A lone glutamate stands out among the leucines and histidines of a mostly helical site on the target, a DUF934 domain-containing protein. The binder is an 88-residue minibinder. All structures and binding effects here are model predictions, not experimental findings.

Target sequence: MANHHVLNSKGADISQNDTWLALSTNELPDGIALSHISLLELLHKQEKLDIVLPLTDLLNAEGKLAGGLLQQLHQLLTEHASRVGVWVTSDNDTDTLVGLSEFLLQQNLIVIHVPAFTDGRGFSYAQTLRQMGYEGEIRMAGKFGRDQIAYLLRAGADSFVINEHDMQSISDISQAFNALASSYDGRNAAALPMFAGA

Starting binder: SNATVLKARYDKDKDEKIYEVFFPNGQVATAIIDKNGKVTVVLRDKNGNVLAEGEEVSDEAFDYLVIAQLLFMKAQKEGKTEIEVKLN

Computed backbone of the complex, before any changes:
Amino acid sequence: MANHHVLNSKGADISQNDTWLALSTNELPDGIALSHISLLELLHKQEKLDIVLPLTDLLNAEGKLAGGLLQQLHQLLTEHASRVGVWVTSDNDTDTLVGLSEFLLQQNLIVIHVPAFTDGRGFSYAQTLRQMGYEGEIRMAGKFGRDQIAYLLRAGADSFVINEHDMQSISDISQAFNALASSYDGRNAAALPMFAGA
Amino acid sequence: SNATVLKARYDKDKDEKIYEVFFPNGQVATAIIDKNGKVTVVLRDKNGNVLAEGEEVSDEAFDYLVIAQLLFMKAQKEGKTEIEVKLN
Repeated sequence: MANHHVLNSKGADISQNDTWLALSTNELPDGIALSHISLLELLHKQEKLDIVLPLTDLLNAEGKLAGGLLQQLHQLLTEHASRVGVWVTSDNDTDTLVGLSEFLLQQNLIVIHVPAFTDGRGFSYAQTLRQMGYEGEIRMAGKFGRDQIAYLLRAGADSFVINEHDMQSISDISQAFNALASSYDGRNAAALPMFAGA
Repeated sequence: SNATVLKARYDKDKDEKIYEVFFPNGQVATAIIDKNGKVTVVLRDKNGNVLAEGEEVSDEAFDYLVIAQLLFMKAQKEGKTEIEVKLN
């Protein structure tokens, strides 16, 4: 049984079809990390894999892409017809993202891990990625509240990792998605400035 | 860091795949995938003494082993039974 669920942008649970495996790190919940030995075993079977690499493992001490080793691993996994993504922790300035734009824009998935219940940095990361032109999937993970989901969707997030303890409220979460969508659909014309002012 | 050589080969007699990563200090990380798909990983010093086994082997050495594996999988599609890649 999974310790977490993945919800799409409409609040539907897509966990049964989610294929992403995170290479081991201390930043993600136990039970979703893939060990390096497991990676060797899976590739030996010639399985196509969807692998999330931790961005910090790709960086040197100065916050730049390190060497070429992990970039070469990323390229070889992609040539193996595996999809590759990265996860980032939103505890740093968005300048890190801008400095890595060429690399990040190539990713099939970017997971933004929110390490604590703070709302500004996860939103800023998602917004910055979209402003940079990233068109892949943005997934939110870690410690964000139900009330932040609308902000994160507006910033460009596509999917959300929800832990199993919050699943008792999945119906309420889905209903919150629907209530927010109805509110936006019903917003008055004076509050729609772009087309009213253009 | 700076592995210097990657090697991979298929041992037809044992039905095993062997991956080796050589470092400048003489250390060698080896992964063996046996006929049943079981992976054994070991890091040895220049004298052959075991320094680390299994998941105790560094993530860097593992990354090189996976790179060697992916390169060998490409070479096998071309009919090769071994590769040696020198890194600079």

At the start, the binder's first helix lies against the target's leucines, with its Lys74 salt-bridged to that glutamate, Glu79. Its strands and a loop reach the target between Ser35 and His44. Each candidate carries replacements in the binder and is compared with the current lead, the best design so far.

## Position 73

With M73Q, the binder is expected to bind far less tightly. Its Met73 rests against target Gln46 and His80, whereas glutamine leaves the complex without a reliable pose. Methionine's nonpolar length probably matters here. The starting design stays the lead.

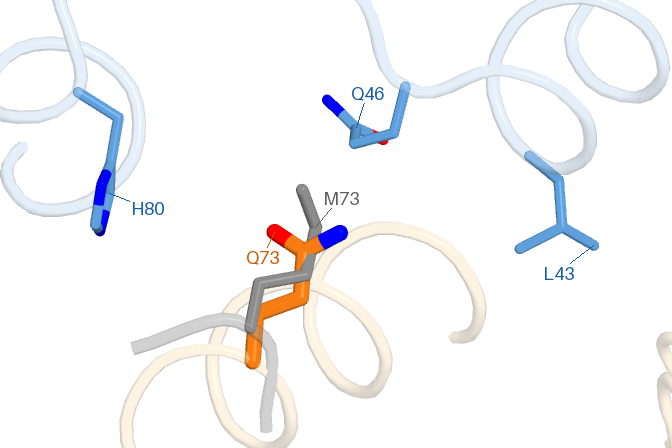
M73Q near target Leu43, Gln46 and His80, with the old side chain gray, the new one orange and target residues blue. Only one of the repeated predictions is pictured each time, with dashes for its possible hydrogen bonds; the text counts only contacts that most of the models share.

## Position 62

F62L presumably makes the binder superior to the current lead. Phenylalanine touches target His36, Ile37 and Leu40, and leucine keeps only His36. However, binder Val41 now reaches target Ile37, and binder Glu55 hydrogen-bonds to the His36 backbone, so neighboring residues may settle closer. F62L is carried forward.

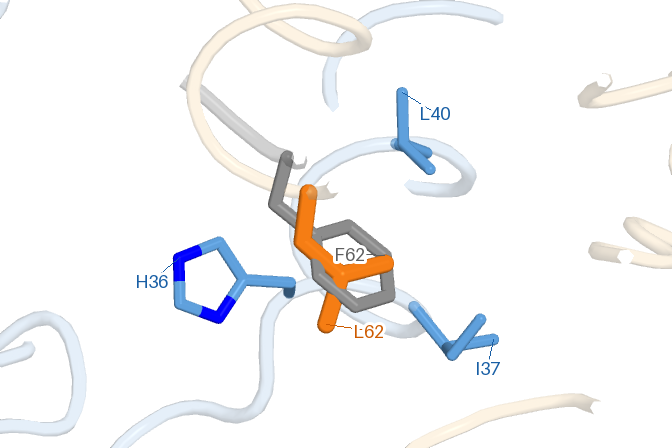
F62L with target His36, Ile37 and Leu40.

## Positions 55, 62 and 86

Per the model, binding after E55N+L62F+K86E moves neither up nor down. Binder Asn55 loses glutamate's hydrogen bonds to target Ser35, His36 and Ile37, while Phe62 recovers its earlier packing. Position 86 has no lasting contact either way. Gains and losses may cancel, and the lead stands.

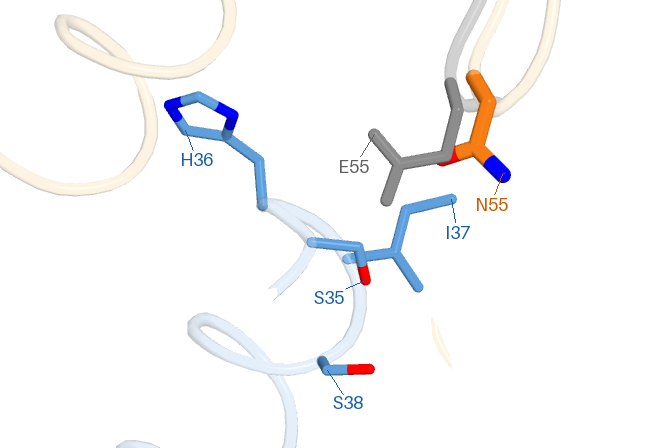
E55N with target Ser35, His36, Ile37 and Ser38.

## Position 66

V66E is expected to lower affinity sharply. Binder Val66 sits among target Leu39, Leu40 and Leu73, and with glutamate no dependable pose emerges. Burying a charge among leucines is the likely cost, and valine stays.

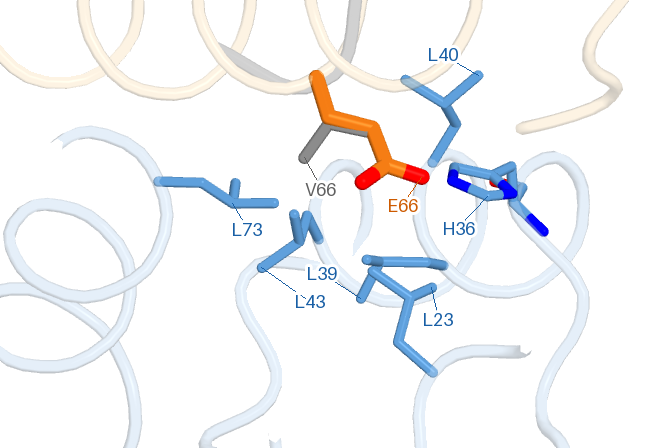
V66E laid onto the earlier design's pose, with target Leu23, His36, Leu39, Leu40, Leu43 and Leu73.

## Position 37

With G37N, the binder is expected to bind just as tightly. In the binder's fourth strand, glycine only grazes target Glu41 and His44, while asparagine packs against His44 and hydrogen-bonds to it. Binder Glu55 loses its bond to the target's His36 backbone, perhaps offsetting this. The replacement is not kept.

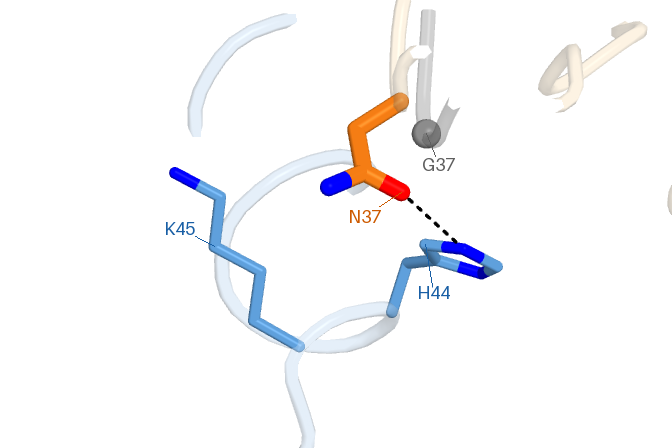
G37N with target His44 and Lys45.

## Position 39

In predicted binding, V39P leaves the binder on par with the current lead. Proline, also compact and nonpolar, covers target Ile37, Leu40 and Glu41 as valine does, though binder Glu55 again loses its bond to His36. The lead keeps valine.

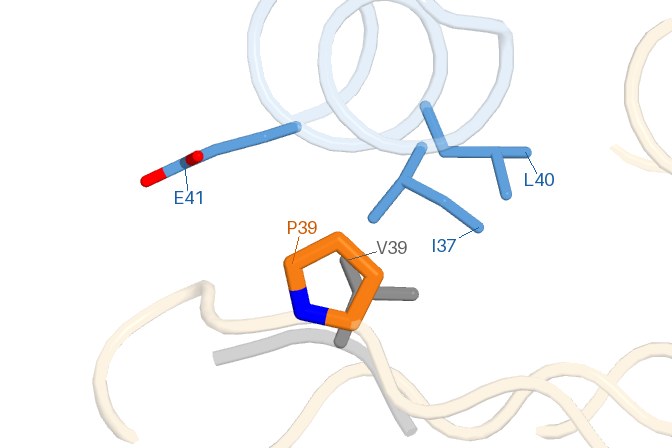
V39P with target Ile37, Leu40 and Glu41.

## Position 69

Per the model, Q69R leaves binding about level. Binder Gln69 hydrogen-bonds to the backbone of target Leu40, while the longer arginine reaches the backbone of Leu42, Leu43 and Lys45. The pose shifts, moving binder Val39 from target Ile37 and Leu40 to Leu43 and His44. This looks like an even trade, and the lead is unchanged.

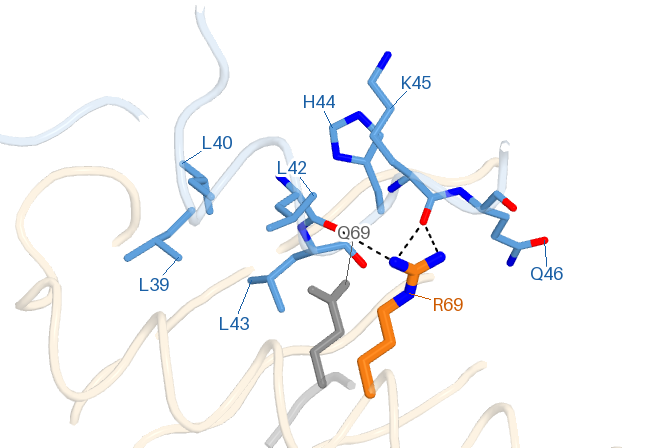
Q69R with target Leu39, Leu40, Leu42, Leu43, His44, Lys45 and Gln46.

## Positions 39, 62 and 66

V39K+L62T+V66L is expected to reduce affinity greatly. All three binder positions normally pack against the target between His36 and Leu73, but this candidate has no convincing pose and is dropped. Added charge, polarity or bulk could each be responsible.

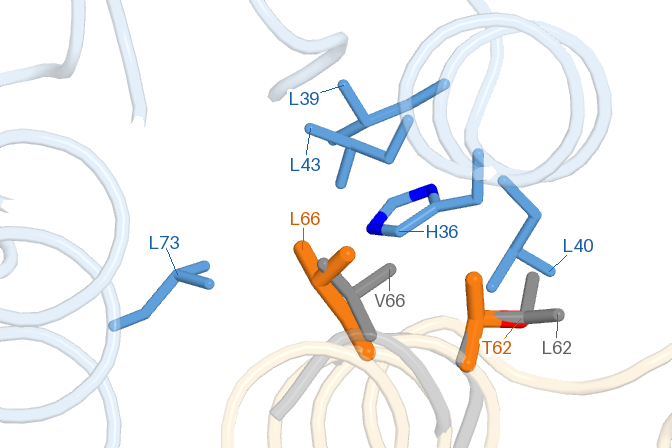
V66L and L62T laid onto the earlier design's pose, with target His36, Leu39, Leu40, Leu43 and Leu73.

## Positions 70, 71 and 74

With L70D+L71M+K74P, the binder is expected to bind much more weakly. No trustworthy pose remains, and the candidate is discarded. Aspartate brings charge to where binder Leu70 meets target Leu43, Leu76, Leu77 and His80. Methionine alters a contact with Leu76, and proline removes the Glu79 salt bridge and may distort the helix. These effects cannot be separated.

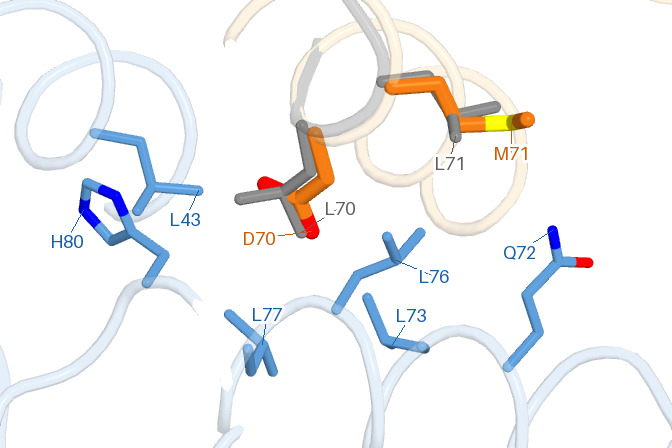
L70D and L71M laid onto the earlier design's pose, with target Leu43, Gln72, Leu73, Leu76, Leu77 and His80.

## Positions 39, 60 and 62

V39G+E60A+L62Q presumably makes the binder far inferior to the current lead. Binder Gly39 gives up valine's packing, Ala60 loses a faint touch on target Leu69, and Gln62 moves from target His36 to Leu39. Binder Glu55 also loses its hydrogen bonds. Reduced nonpolar contact may contribute, and none of the replacements is kept.

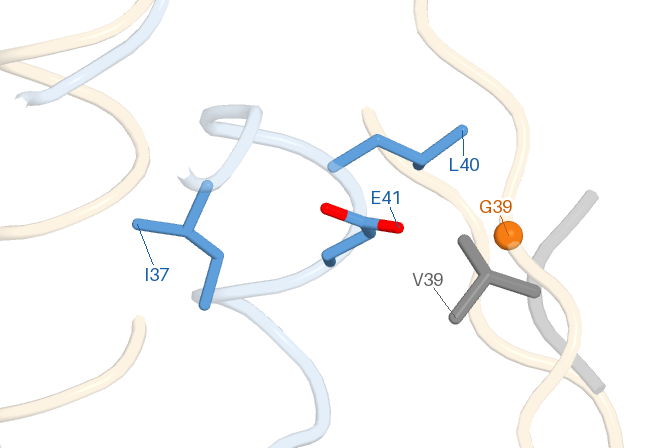
V39G with target Ile37, Leu40 and Glu41.

## Alanine at position 70

Per the model, binding after L70A falls steeply. Of target Leu43, Leu76, Leu77 and His80, alanine reaches only Leu76. The pose shifts, and binder Lys17 and Ile33 leave target His44. A methyl group seems too small for this space, so leucine stays.

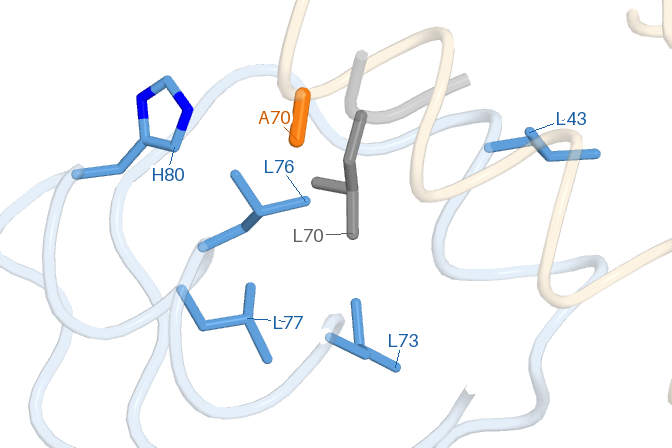
L70A with target Leu43, Leu73, Leu76, Leu77 and His80.

## Phenylalanine at position 70

L70F is expected to lower affinity substantially. The ring reaches target Leu42, Ile51 and Leu73 but leaves Leu43 and His80, and binder Leu71 loses target Leu76. Taken with alanine, this suggests that fit matters more than nonpolar bulk. Leucine is retained.

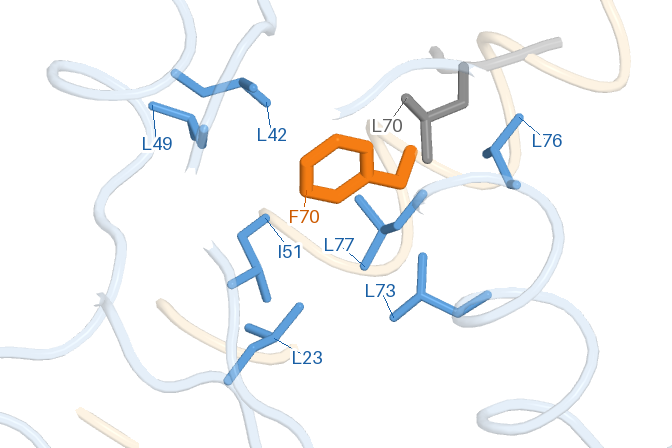
L70F with target Leu23, Leu42, Leu49, Ile51, Leu73, Leu76 and Leu77.

## Phenylalanine at position 69

With Q69F, the binder is expected to bind far less tightly. The ring still touches target Leu40 and Leu43 but cannot hydrogen-bond to the backbone, and the pose shifts. Since arginine is tolerated, this position probably needs a hydrogen-bond donor. The lead keeps glutamine.

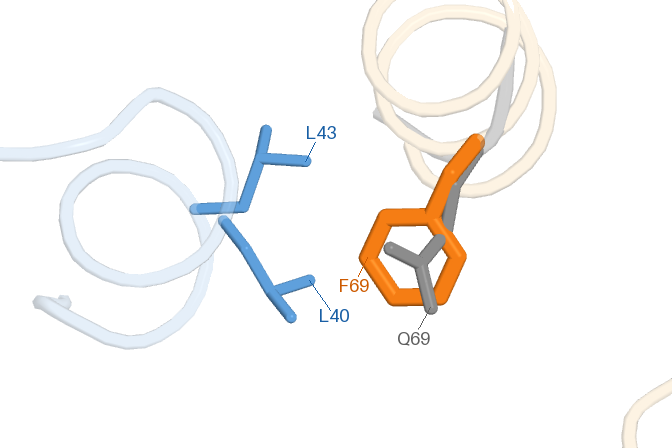
Q69F with target Leu40 and Leu43, the old binder laid onto the new pose.

## Position 63

In predicted binding, D63I puts the binder ahead of the current lead. Aspartate hydrogen-bonds to target His36 while lying against Leu69 and Leu70. Isoleucine gives up that bond and nestles among target Leu39, Leu69 and Leu73, and the pose shifts. Nonpolar packing apparently suits these leucines better than a charge does. D63I joins F62L in the lead.

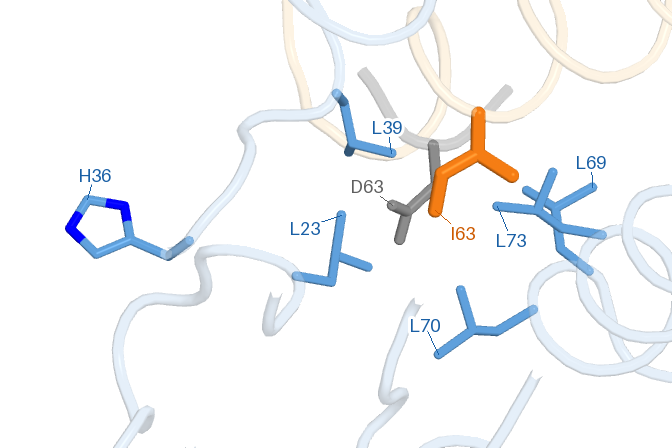
D63I with target Leu23, His36, Leu39, Leu69, Leu70 and Leu73.

## Positions 66, 69 and 70

Per the model, V66I+Q69F+L70A sends binding far downward. Binder Ile66 adds target Leu39 to valine's contacts, but Phe69 loses the backbone bond, now to target Leu43, and Ala70 has no stable contact. The salt bridge to target Glu79 also goes. Q69F and L70A each fare badly alone, making them the likelier causes. The lead stands.

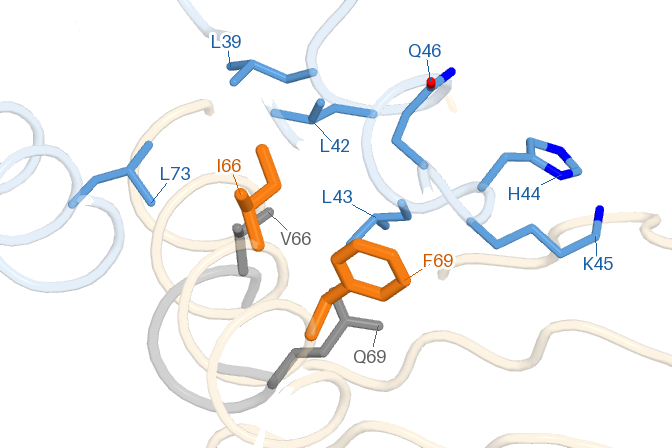
V66I and Q69F with target Leu39, Leu42, Leu43, His44, Lys45, Gln46 and Leu73.

## Positions 39, 66 and 69

V39P+V66I+Q69R is expected to raise affinity. Binder Pro39 keeps target His44 but releases Leu43, and binder Ile33 regains His44. Ile66 adds target Leu39, and Arg69 extends glutamine's backbone bonding from Leu43 to Leu42 and Lys45. V39P and Q69R are each neutral on an earlier lead and V66I is untested alone, so the gain belongs to the set. All three are kept.

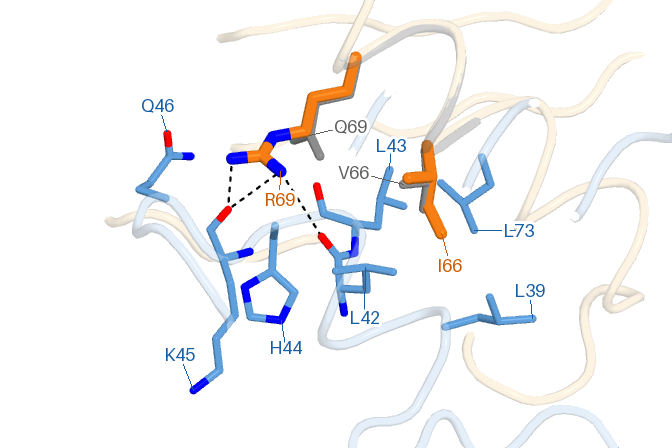
Q69R and V66I with target Leu39, Leu42, Leu43, His44, Lys45, Gln46 and Leu73.

## What the predictions favor

The best design is V39P+F62L+D63I+V66I+Q69R, with a confidently modelled interface and far better predicted binding than the start.

Final binder: SNATVLKARYDKDKDEKIYEVFFPNGQVATAIIDKNGKPTVVLRDKNGNVLAEGEEVSDEALIYLIIARLLFMKAQKEGKTEIEVKLN

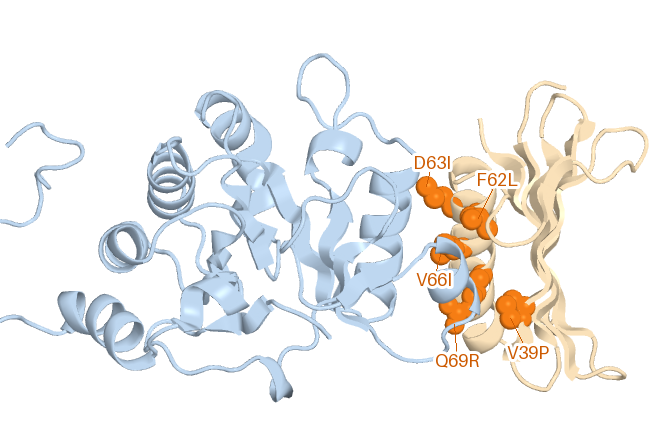
The whole final complex, target pale blue and binder pale orange, with side chains that differ from the start as orange spheres.

The predictions favor a binder helix with medium-sized aliphatic side chains facing the target's leucines. Ile63 and Ile66 cover target Leu39 and Leu73, with Leu62 alongside, and binder Leu70 fits against target Leu76, Leu77 and His80. Position 69 suits a long hydrogen-bond donor that reaches the target backbone around Leu43. At the edges, binder Met73 covers target His80, valine or proline at 39 meets His44, and Lys74 pairs with Glu79, though that salt bridge is never tested alone.

The predictions disfavor acidic residues at binder positions 63 and 66, alanine or phenylalanine at 70, phenylalanine at 69 and glutamine at 73.